What a tRNA methylase surface asks of a minibinder

The target is the tRNA (Thr-GGU) A37 N-methylase from Halobacteria, possibly one domain of it.

Target sequence: MEPITYEPIGEIRSPFEDPSEVPVDPDEPSGAAGRVELEPEYEPGLDGLDGFSHVTILAHLHRSPADALRAHPPFAEGLEVGVFATASPNRPNPIAQTVVRLEAIEGSTLHVDGLDLLDGTPVLDLKPFAPKPSLLEELETGWIGEHLDQEY

Starting binder, 92 residues: HLTKKELIKLNIERLEKYLYKIFKKYGRDINSKHYKKLLKVINRAPKVRDPEWQMIKFVVLLRKMGIDPKDPDVKELLKKQLENILYPAKYQ

Folding the sequences together gives this model.
């Protein structure tokens, strides 16, 4: 298959300069306020987004070694699973998917809360976060459900 | 006229009362470890960064207590928790 190429549409501005500073525990209230700064040409793509409380960021984890097919989830000590059953940053194509609270839009800049991405992280795409309550009725969570008790 | 902070507290209290009603409906122990975890998830939801994880955790904990997500009363509980995550200061 031919390789595909994406151009970043902007970058993350966050207080996290080193990977060790990025929160890894999904239960800790440890995300940060920051910004998604888009290149000005993408500003029209933000029309209508300000009505959503949350936005999904798709980003390139530019510091990932991108060389693993297995992962050891930090909240499931002793467990090893395939990388695609996790959100581990060390994966063949290190695309992050994170949901943040949208506080405001100013021009081509989004002010957000709950960031867990390094400062300068390239942004690939934005999508509104609009979950359907009906999907929760049938949700199955694989290995995650077996390990929630270990976090407490 | 309630402040944002007061609305968040009120919405949490209403949701906690609804969770209590569900536990009583199912005959589940309100002193249990799982009930306390559910209260914690409710109280943290306005503050935490990962809304998907919070909903996953909430559903998983309910199912571990044998509380059926397809029960109409439980569907209403799930809707209220989603609102607590997405719109914590919205009055109801």
């Amino acid at each position: 298959m031919e390789p595909i190429t994406y151009e970043p549409i902007g970058e993350i501005r966050s207080p996290f300069e080193d990977p060790s500073e990025v929160p890894v525990d999904p239960d800790e209230p440890s995300g940060a306020a920051g910004r998604v700064e888009l290149e000005p040409e993408y500003e029209p793509g933000l029309d209508g987004l300000d009505g959503f409380s949350h936005v999904t960021i798709l980003a390139h984890l530019h510091r990932s070694p991108a060389d693993a097919l297995r992962a050891h989830p930090p909240f499931a000590e002793g467990l090893e699973v395939g990388v695609f059953a996790t959100a581990s940053p060390n994966r063949p194509n290190p695309i992050a998917q994170t949901v943040v609270r949208l506080e405001a839009i100013e021009g081509s800049t989004l002010h957000v809360d709950g960031l867990d991405l390094l400062d300068g992280t390239p942004v690939l795409d934005l999508k509104p976060f609009a979950p359907k309550p009906s999907l929760l009725e049938e949700l199955e969570t694989g290995w995650i459900g077996e390990h929630l008790d270990q976090e407490y | 006229h309630l402040t944002k902070k007061e609305l968040i507290k009120l919405n949490i209290e209403r949701l906690e009362k609804y969770l209590y009603k569900i536990f009583k409906k199912y005959g589940r122990d309100i002193n249990s470890k799982h009930y306390k975890k559910l209260l914690k998830v409710i109280n943290r939801a306005p503050k935490v960064r990962d809304p998907e994880w919070q909903m996953i955790k909430f559903v998983v904990l309910l199912r571990k207590m044998g509380i059926d997500p397809k029960d109409p009363d439980v569907k209403e509980l799930l809707k209220k928790q989603l609102e607590n995550i997405l719109y914590p200061a919205k009055y109801q």

Every structure and every effect on binding described here was computed by a prediction model, so treat them as reasonable guesses, not measurements.

The first mutant carried one swap, Lys70Arg, in the loop before the binder's last helix. Lys70 sat at the edge of the interface, close to Glu137 and Glu138 of the target but with little real contact. The prediction could hardly separate mutant from parent, so the parent sequence stayed. Arg70 made only slight contact with Glu137. Both side chains are positively charged, which probably explains why so little changed.

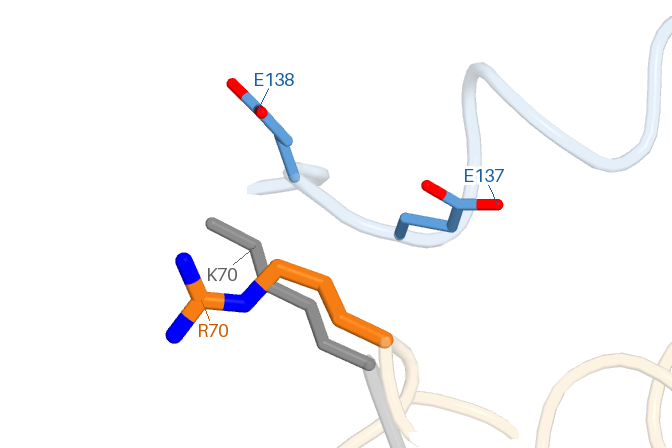
Close-up of Lys70Arg, with the old side chain in gray, the new one in orange, and target residues Glu137 and Glu138 in blue. The close-ups each come from a single predicted structure, whose polar contacts are dashed; some don't hold up in repeat predictions, and the text doesn't count them.

Next came Arg63Tyr, in helix 3. Arg63 used its side chain to hydrogen-bond to the target backbone at Leu139. Predicted affinity was about level, and the parent sequence was kept. Tyr63 hydrogen-bonded to the backbone of Leu136 and Glu137 instead, and packed against Glu137. One set of polar contacts seems to have stood in for another.

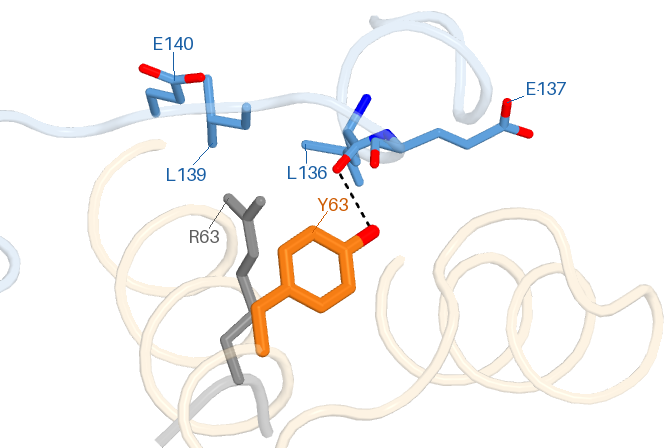
Close-up of Arg63Tyr, with target residues Leu136, Glu137, Leu139 and Glu140.

The third mutant combined four swaps: Arg49Met, in the loop before helix 3, and Pro51Ser, Glu52Lys and Lys64Tyr, in helix 3 itself. Arg49 had a salt bridge with Asp116 of the target and packed against Pro23, Gly31 and Gly114. Pro51 and Glu52 both lay against Val99 and Phe129, while Lys64 paired with Asp149. The mutant came out far behind in the prediction, and the parent sequence stood. The model could not place the new side chains with confidence, so there are no new contacts to read. Two salt bridges to target acids were given up, which may have contributed, but the four swaps cannot be told apart.

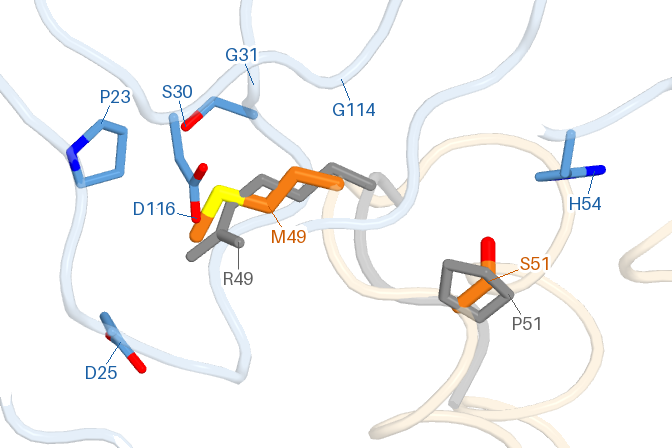
Close-up of Arg49Met and Pro51Ser, with target residues including Gly31, Gly114 and Asp116.

Then a single swap in helix 4, Leu82Ala. Leu82 packed against Pro131 and Pro133 of the target. The result was a predicted loss, and the parent sequence remained. Ala82 kept no lasting contact with the target. The likely reason is size: alanine is too small to replace the greasy surface that leucine offered the two prolines.

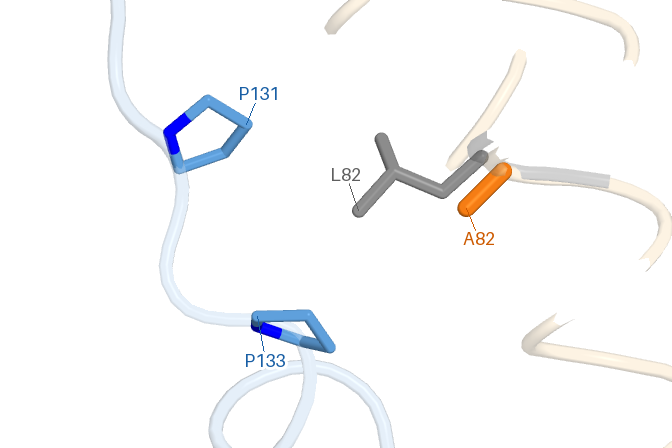
Close-up of Leu82Ala, with target residues Pro131 and Pro133.

The next mutant had Ile30Val and Val48Ala in loops, Arg44Lys in helix 2 and Gln54Ser in helix 3. Arg44 hydrogen-bonded to the backbone of Asp27. Val48 and Gln54 only skirted that same stretch of the target, and Ile30 touched nothing. Predicted affinity barely moved, so the parent sequence carried on. None of the four new residues held a steady contact, though Val59 and Leu78 of the binder picked up Leu139 and Leu136. Those additions may have offset what was lost near Asp27.

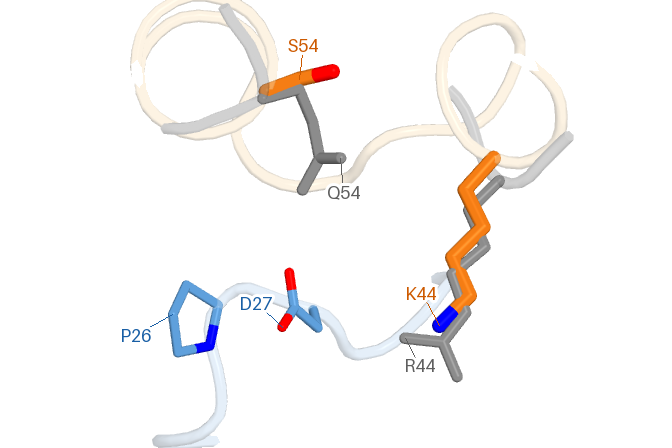
Close-up of Arg44Lys and Gln54Ser, with target residues Pro26 and Asp27.

Arg44Lys returned in another mutant, beside Val59Ile in helix 3 and Lys75Glu and Leu82Asp in helix 4. In the parent sequence, Val59 packed against Leu136, Lys75 formed a salt bridge with Glu137, and Leu82 covered the two prolines. Here the predicted loss was large, and the swaps were dropped. The new side chains had no reliable placement. Lys75Glu sets a negative charge near the target's Glu137, and Leu82Asp brings charge to a greasy patch; either could hurt, but the mutant does not say which did.

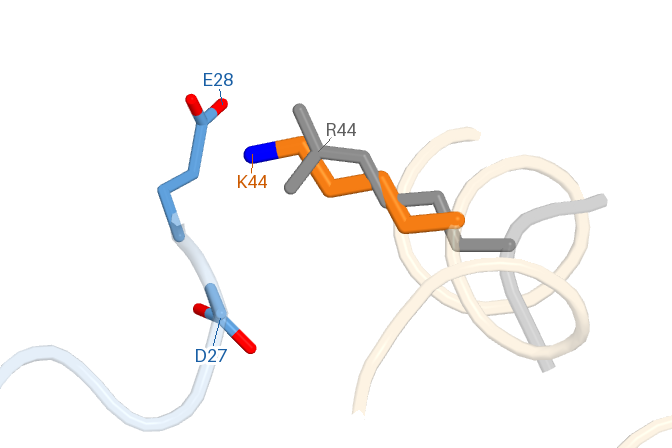
Close-up of Arg44Lys, with target residues Asp27 and Glu28.

Position 63 came up again with Arg63Phe. The old arginine, remember, reached the backbone of Leu139. The mutant finished roughly even with the parent sequence, which stayed in place. Phe63 made only light contact with Leu136 and Glu137, and the hydrogen bond was gone. Elsewhere, Gln54 gained a hydrogen bond to Asp27, and Val59 packed against Leu139 where Ile56 no longer did. Those shifts perhaps balanced the account.

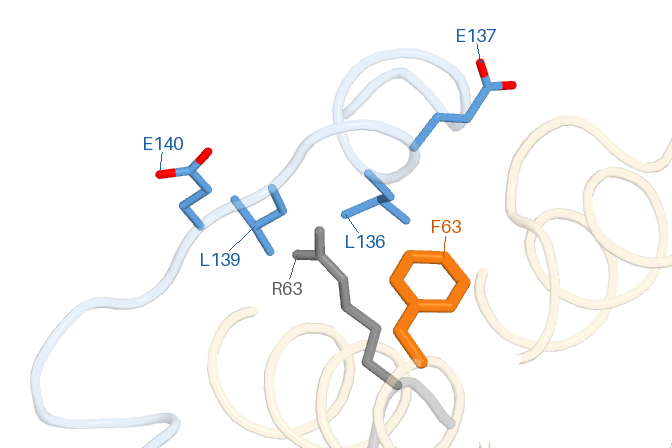
Close-up of Arg63Phe, with target residues Leu136, Glu137, Leu139 and Glu140.

Another group of four followed: Arg49Leu in the loop, with Glu52Ile, Lys57Met and Lys64Tyr in helix 3. Arg49, Lys57 and Lys64 had salt bridges with Asp116, Asp27 and Asp149 respectively, and Glu52 packed against Val99 and Phe129. Predicted affinity decreased, and the parent sequence was retained. Again the new side chains could not be placed confidently. Three positive charges facing target acids were removed together, a plausible cause that the group cannot confirm.

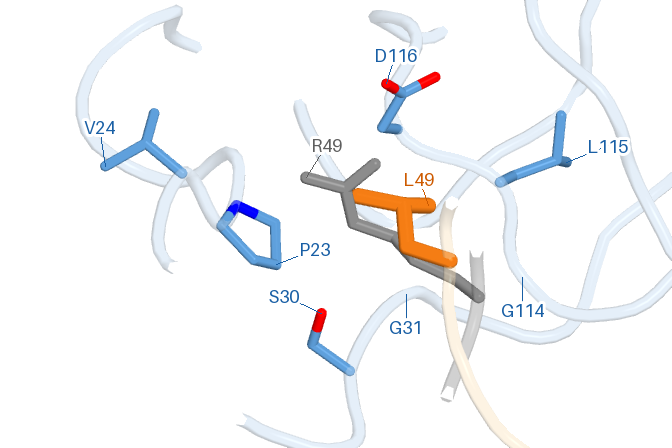
Close-up of Arg49Leu, with target residues including Gly31, Gly114 and Asp116.

The next four were Lys37Phe in helix 2, Met55Tyr in helix 3, and Lys75Asn and Leu82Trp in helix 4. Lys37 paired with Asp149 and packed against Tyr152; Met55 packed against Leu136; Lys75 paired with Glu137; Leu82 sat on the prolines. The mutant came out behind in the prediction, leaving the parent sequence unchanged. Yet Trp82 touched Phe129, Pro131, Pro133 and Leu136, and Tyr55 reached Pro133, Leu136 and Glu137. Phe37 and Asn75 kept only faint contacts. Losing two salt bridges may have outweighed the added aromatic surface.

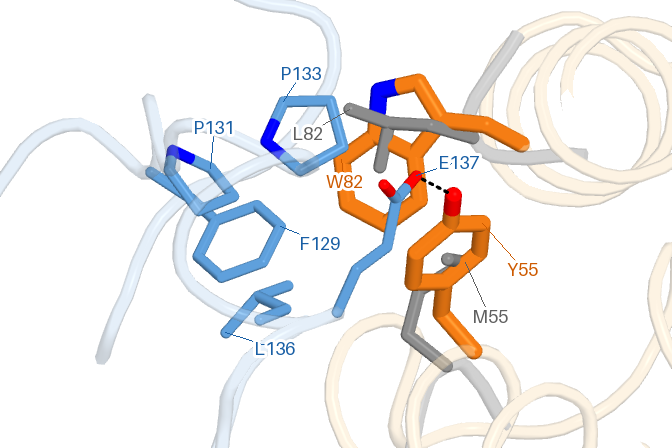
Close-up of Leu82Trp and Met55Tyr, with target residues Phe129, Pro131, Pro133, Leu136 and Glu137.

Now a single swap, Pro69Arg, in the loop between helices 3 and 4. Pro69 packed against Glu137 and did little else. This mutant came out far ahead in the prediction and became the new parent sequence. Arg69 hydrogen-bonded to the backbone of Leu136 and Leu139, formed a salt bridge with Glu140, and still packed against Glu137. A long, positive side chain probably suits this acidic stretch far better than proline. With only one swap, the predicted gain belongs to it.

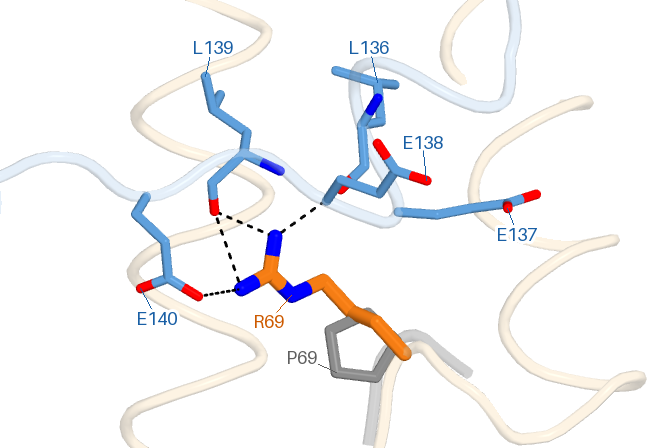
Close-up of Pro69Arg, with target residues Leu136, Glu137, Glu138, Leu139 and Glu140.

On that new parent sequence, the next swap was Val60Leu, in helix 3. Val60 packed against Thr141 and Gly145. Predicted affinity decreased, so valine stayed. Leu60 touched Gly145 and Leu148 but lost Thr141, and two helix 4 residues, Lys79 and Leu86, each lost a proline contact. The bulkier side chain may simply fit less well here.

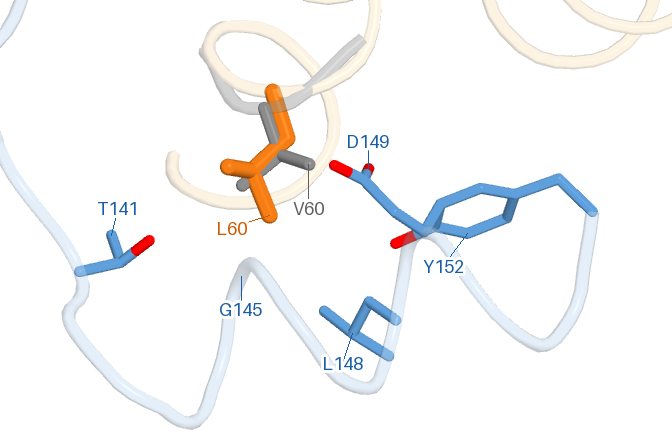
Close-up of Val60Leu, with target residues Thr141, Gly145, Leu148, Asp149 and Tyr152.

Lys75Asn, part of an earlier group, was then tried alone in helix 4. Lys75 packed against Glu137. The outcome was a predicted loss, and the parent sequence held. Asn75 hardly met Glu137, and Leu78 let go of it too, although Arg63 gained a salt bridge with Glu140. A shorter, uncharged side chain is likely a poorer partner for a glutamate.

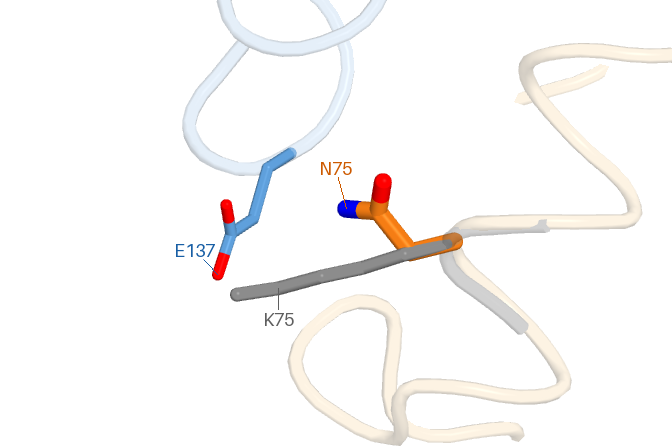
Close-up of Lys75Asn, with target residue Glu137.

The following mutant joined Ile56Arg and Leu61Phe in helix 3 with Leu78Val and Leu82Thr in helix 4. Ile56 packed against Thr141, Leu61 against Tyr152, Leu78 against Leu136 and Glu137, and Leu82 against the prolines. It fell far behind in the prediction and was set aside. Arg56 still touched Thr141, and Phe61 moved to Leu148, but Val78 kept only Leu136 and Thr82 lost both prolines. Less greasy surface on helix 4 is one likely factor among the four swaps.

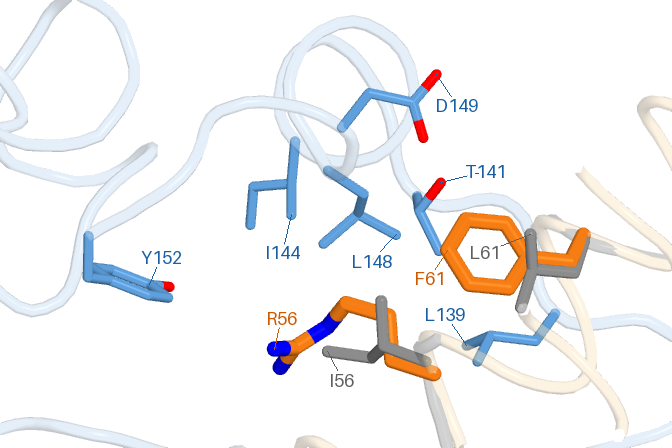
Close-up of Ile56Arg and Leu61Phe, with target residues including Thr141, Leu148 and Tyr152.

Met55Glu, in helix 3, was tested by itself. Met55 packed against Phe129, Pro131 and Leu136. The mutant came out behind in the prediction, and methionine was kept. Glu55 held on to Leu136 alone, and Arg69 lost its salt bridge with Glu140. A charged side chain probably sits poorly against such a greasy surface.

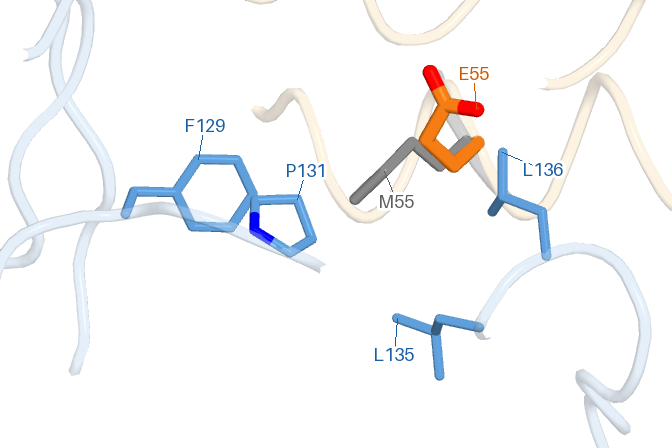
Close-up of Met55Glu, with target residues Phe129, Pro131, Leu135 and Leu136.

Next, Lys33Glu and Arg44Asn in helix 2 joined Lys57Arg and Leu61Phe in helix 3. Lys33 and Leu61 packed against Tyr152, Arg44 hydrogen-bonded to the backbone of Asp27, and Lys57 had a salt bridge with Asp27. The prediction showed no clear change, and the parent sequence went forward. Glu33 and Asn44 made no steady contact, while Phe61 turned up against Leu148. Arg57 kept the salt bridge and also packed against Leu148, which may have helped hold things level.

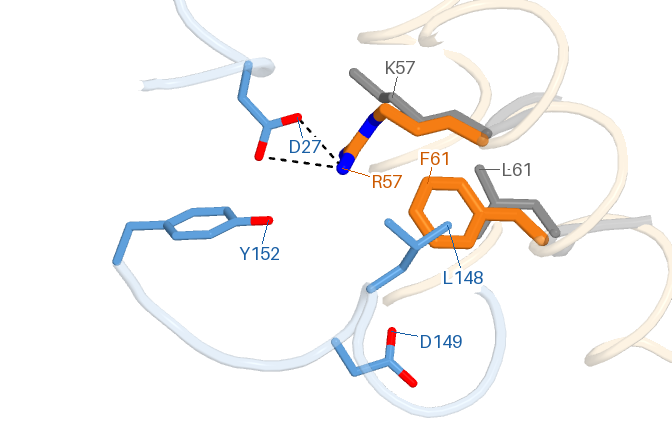
Close-up of Lys57Arg and Leu61Phe, with target residues Asp27, Leu148, Asp149 and Tyr152.

Then came Lys37Glu in helix 2, Arg49Asn and Asp50Asn in the loop, and Leu86Ala in helix 4. Lys37 hydrogen-bonded to the backbone of Glu151 and Tyr152; Arg49 paired with Asp116; Asp50 only grazed Pro26; Leu86 packed against His54, Phe129 and Pro131. This mutant came out ahead in the prediction, a plain gain, and replaced the parent sequence. Glu37 still packed against Tyr152, Asn49 hydrogen-bonded to the backbone of Gly114, and Ala86 kept Phe129 and Pro131. Since several contacts were also lost, the contacts don't fully explain the gain, and no single swap can claim it.

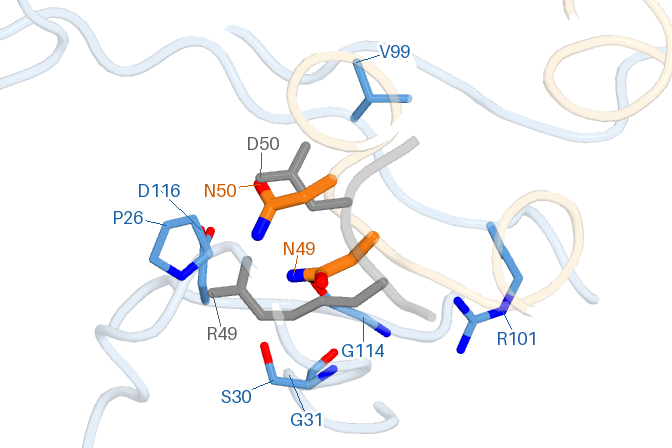
Close-up of Arg49Asn and Asp50Asn, with target residues including Pro26, Gly31, Gly114 and Asp116.

That last mutant is the best design overall, with a large predicted gain over the starting binder. It differs by five swaps: Lys37Glu, Arg49Asn, Asp50Asn, Pro69Arg and Leu86Ala.

Final sequence: HLTKKELIKLNIERLEKYLYKIFKKYGRDINSKHYKELLKVINRAPKVNNPEWQMIKFVVLLRKMGIDRKDPDVKELLKKQLENIAYPAKYQ

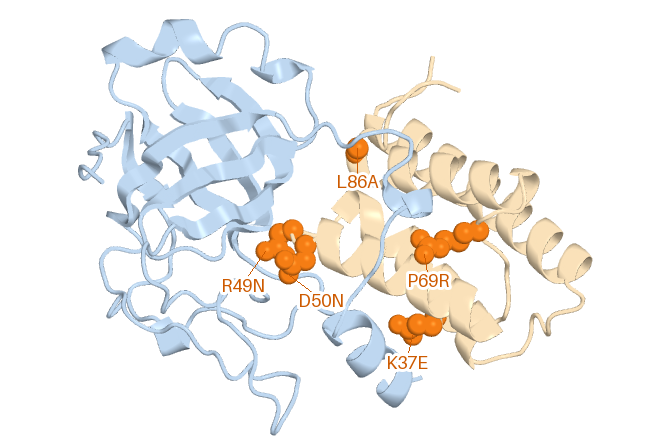
The whole final complex, with the target in pale blue, the binder in pale orange, and the side chains that differ from the start as orange spheres.

So what does this target want from a binder? The predictions favor, above all, a long positive side chain at position 69, facing Glu140 and the backbone around Leu136 to Leu139. They favor lysine at 75, near Glu137: asparagine alone cost predicted affinity, and glutamate appeared only in a mutant that fell far behind.

Against Phe129, Pro131, Pro133 and Leu136, they favor greasy side chains: methionine at 55 and leucine at 82. Avoid glutamate at 55 and alanine at 82. Bigger is not automatically better, since tryptophan at 82 and tyrosine at 55 came in a losing group. At 60, valine beat leucine.

Some positions look forgiving. Tyrosine or phenylalanine at 63 changed little, though both were tried before Arg69 was present. Position 44 accepted lysine or asparagine within neutral groups, and 57 accepted arginine, which keeps the positive charge near Asp27.

Other lessons stay tentative. Asparagine at 49 was part of a winning group, while methionine and leucine there were in losing ones, hinting at a polar preference. Glutamate at 37, asparagine at 50 and alanine at 86 share that same win, and would each need testing alone. Tyrosine at 64, near Asp149, appeared only in losing groups, so keeping lysine there is the cautious choice.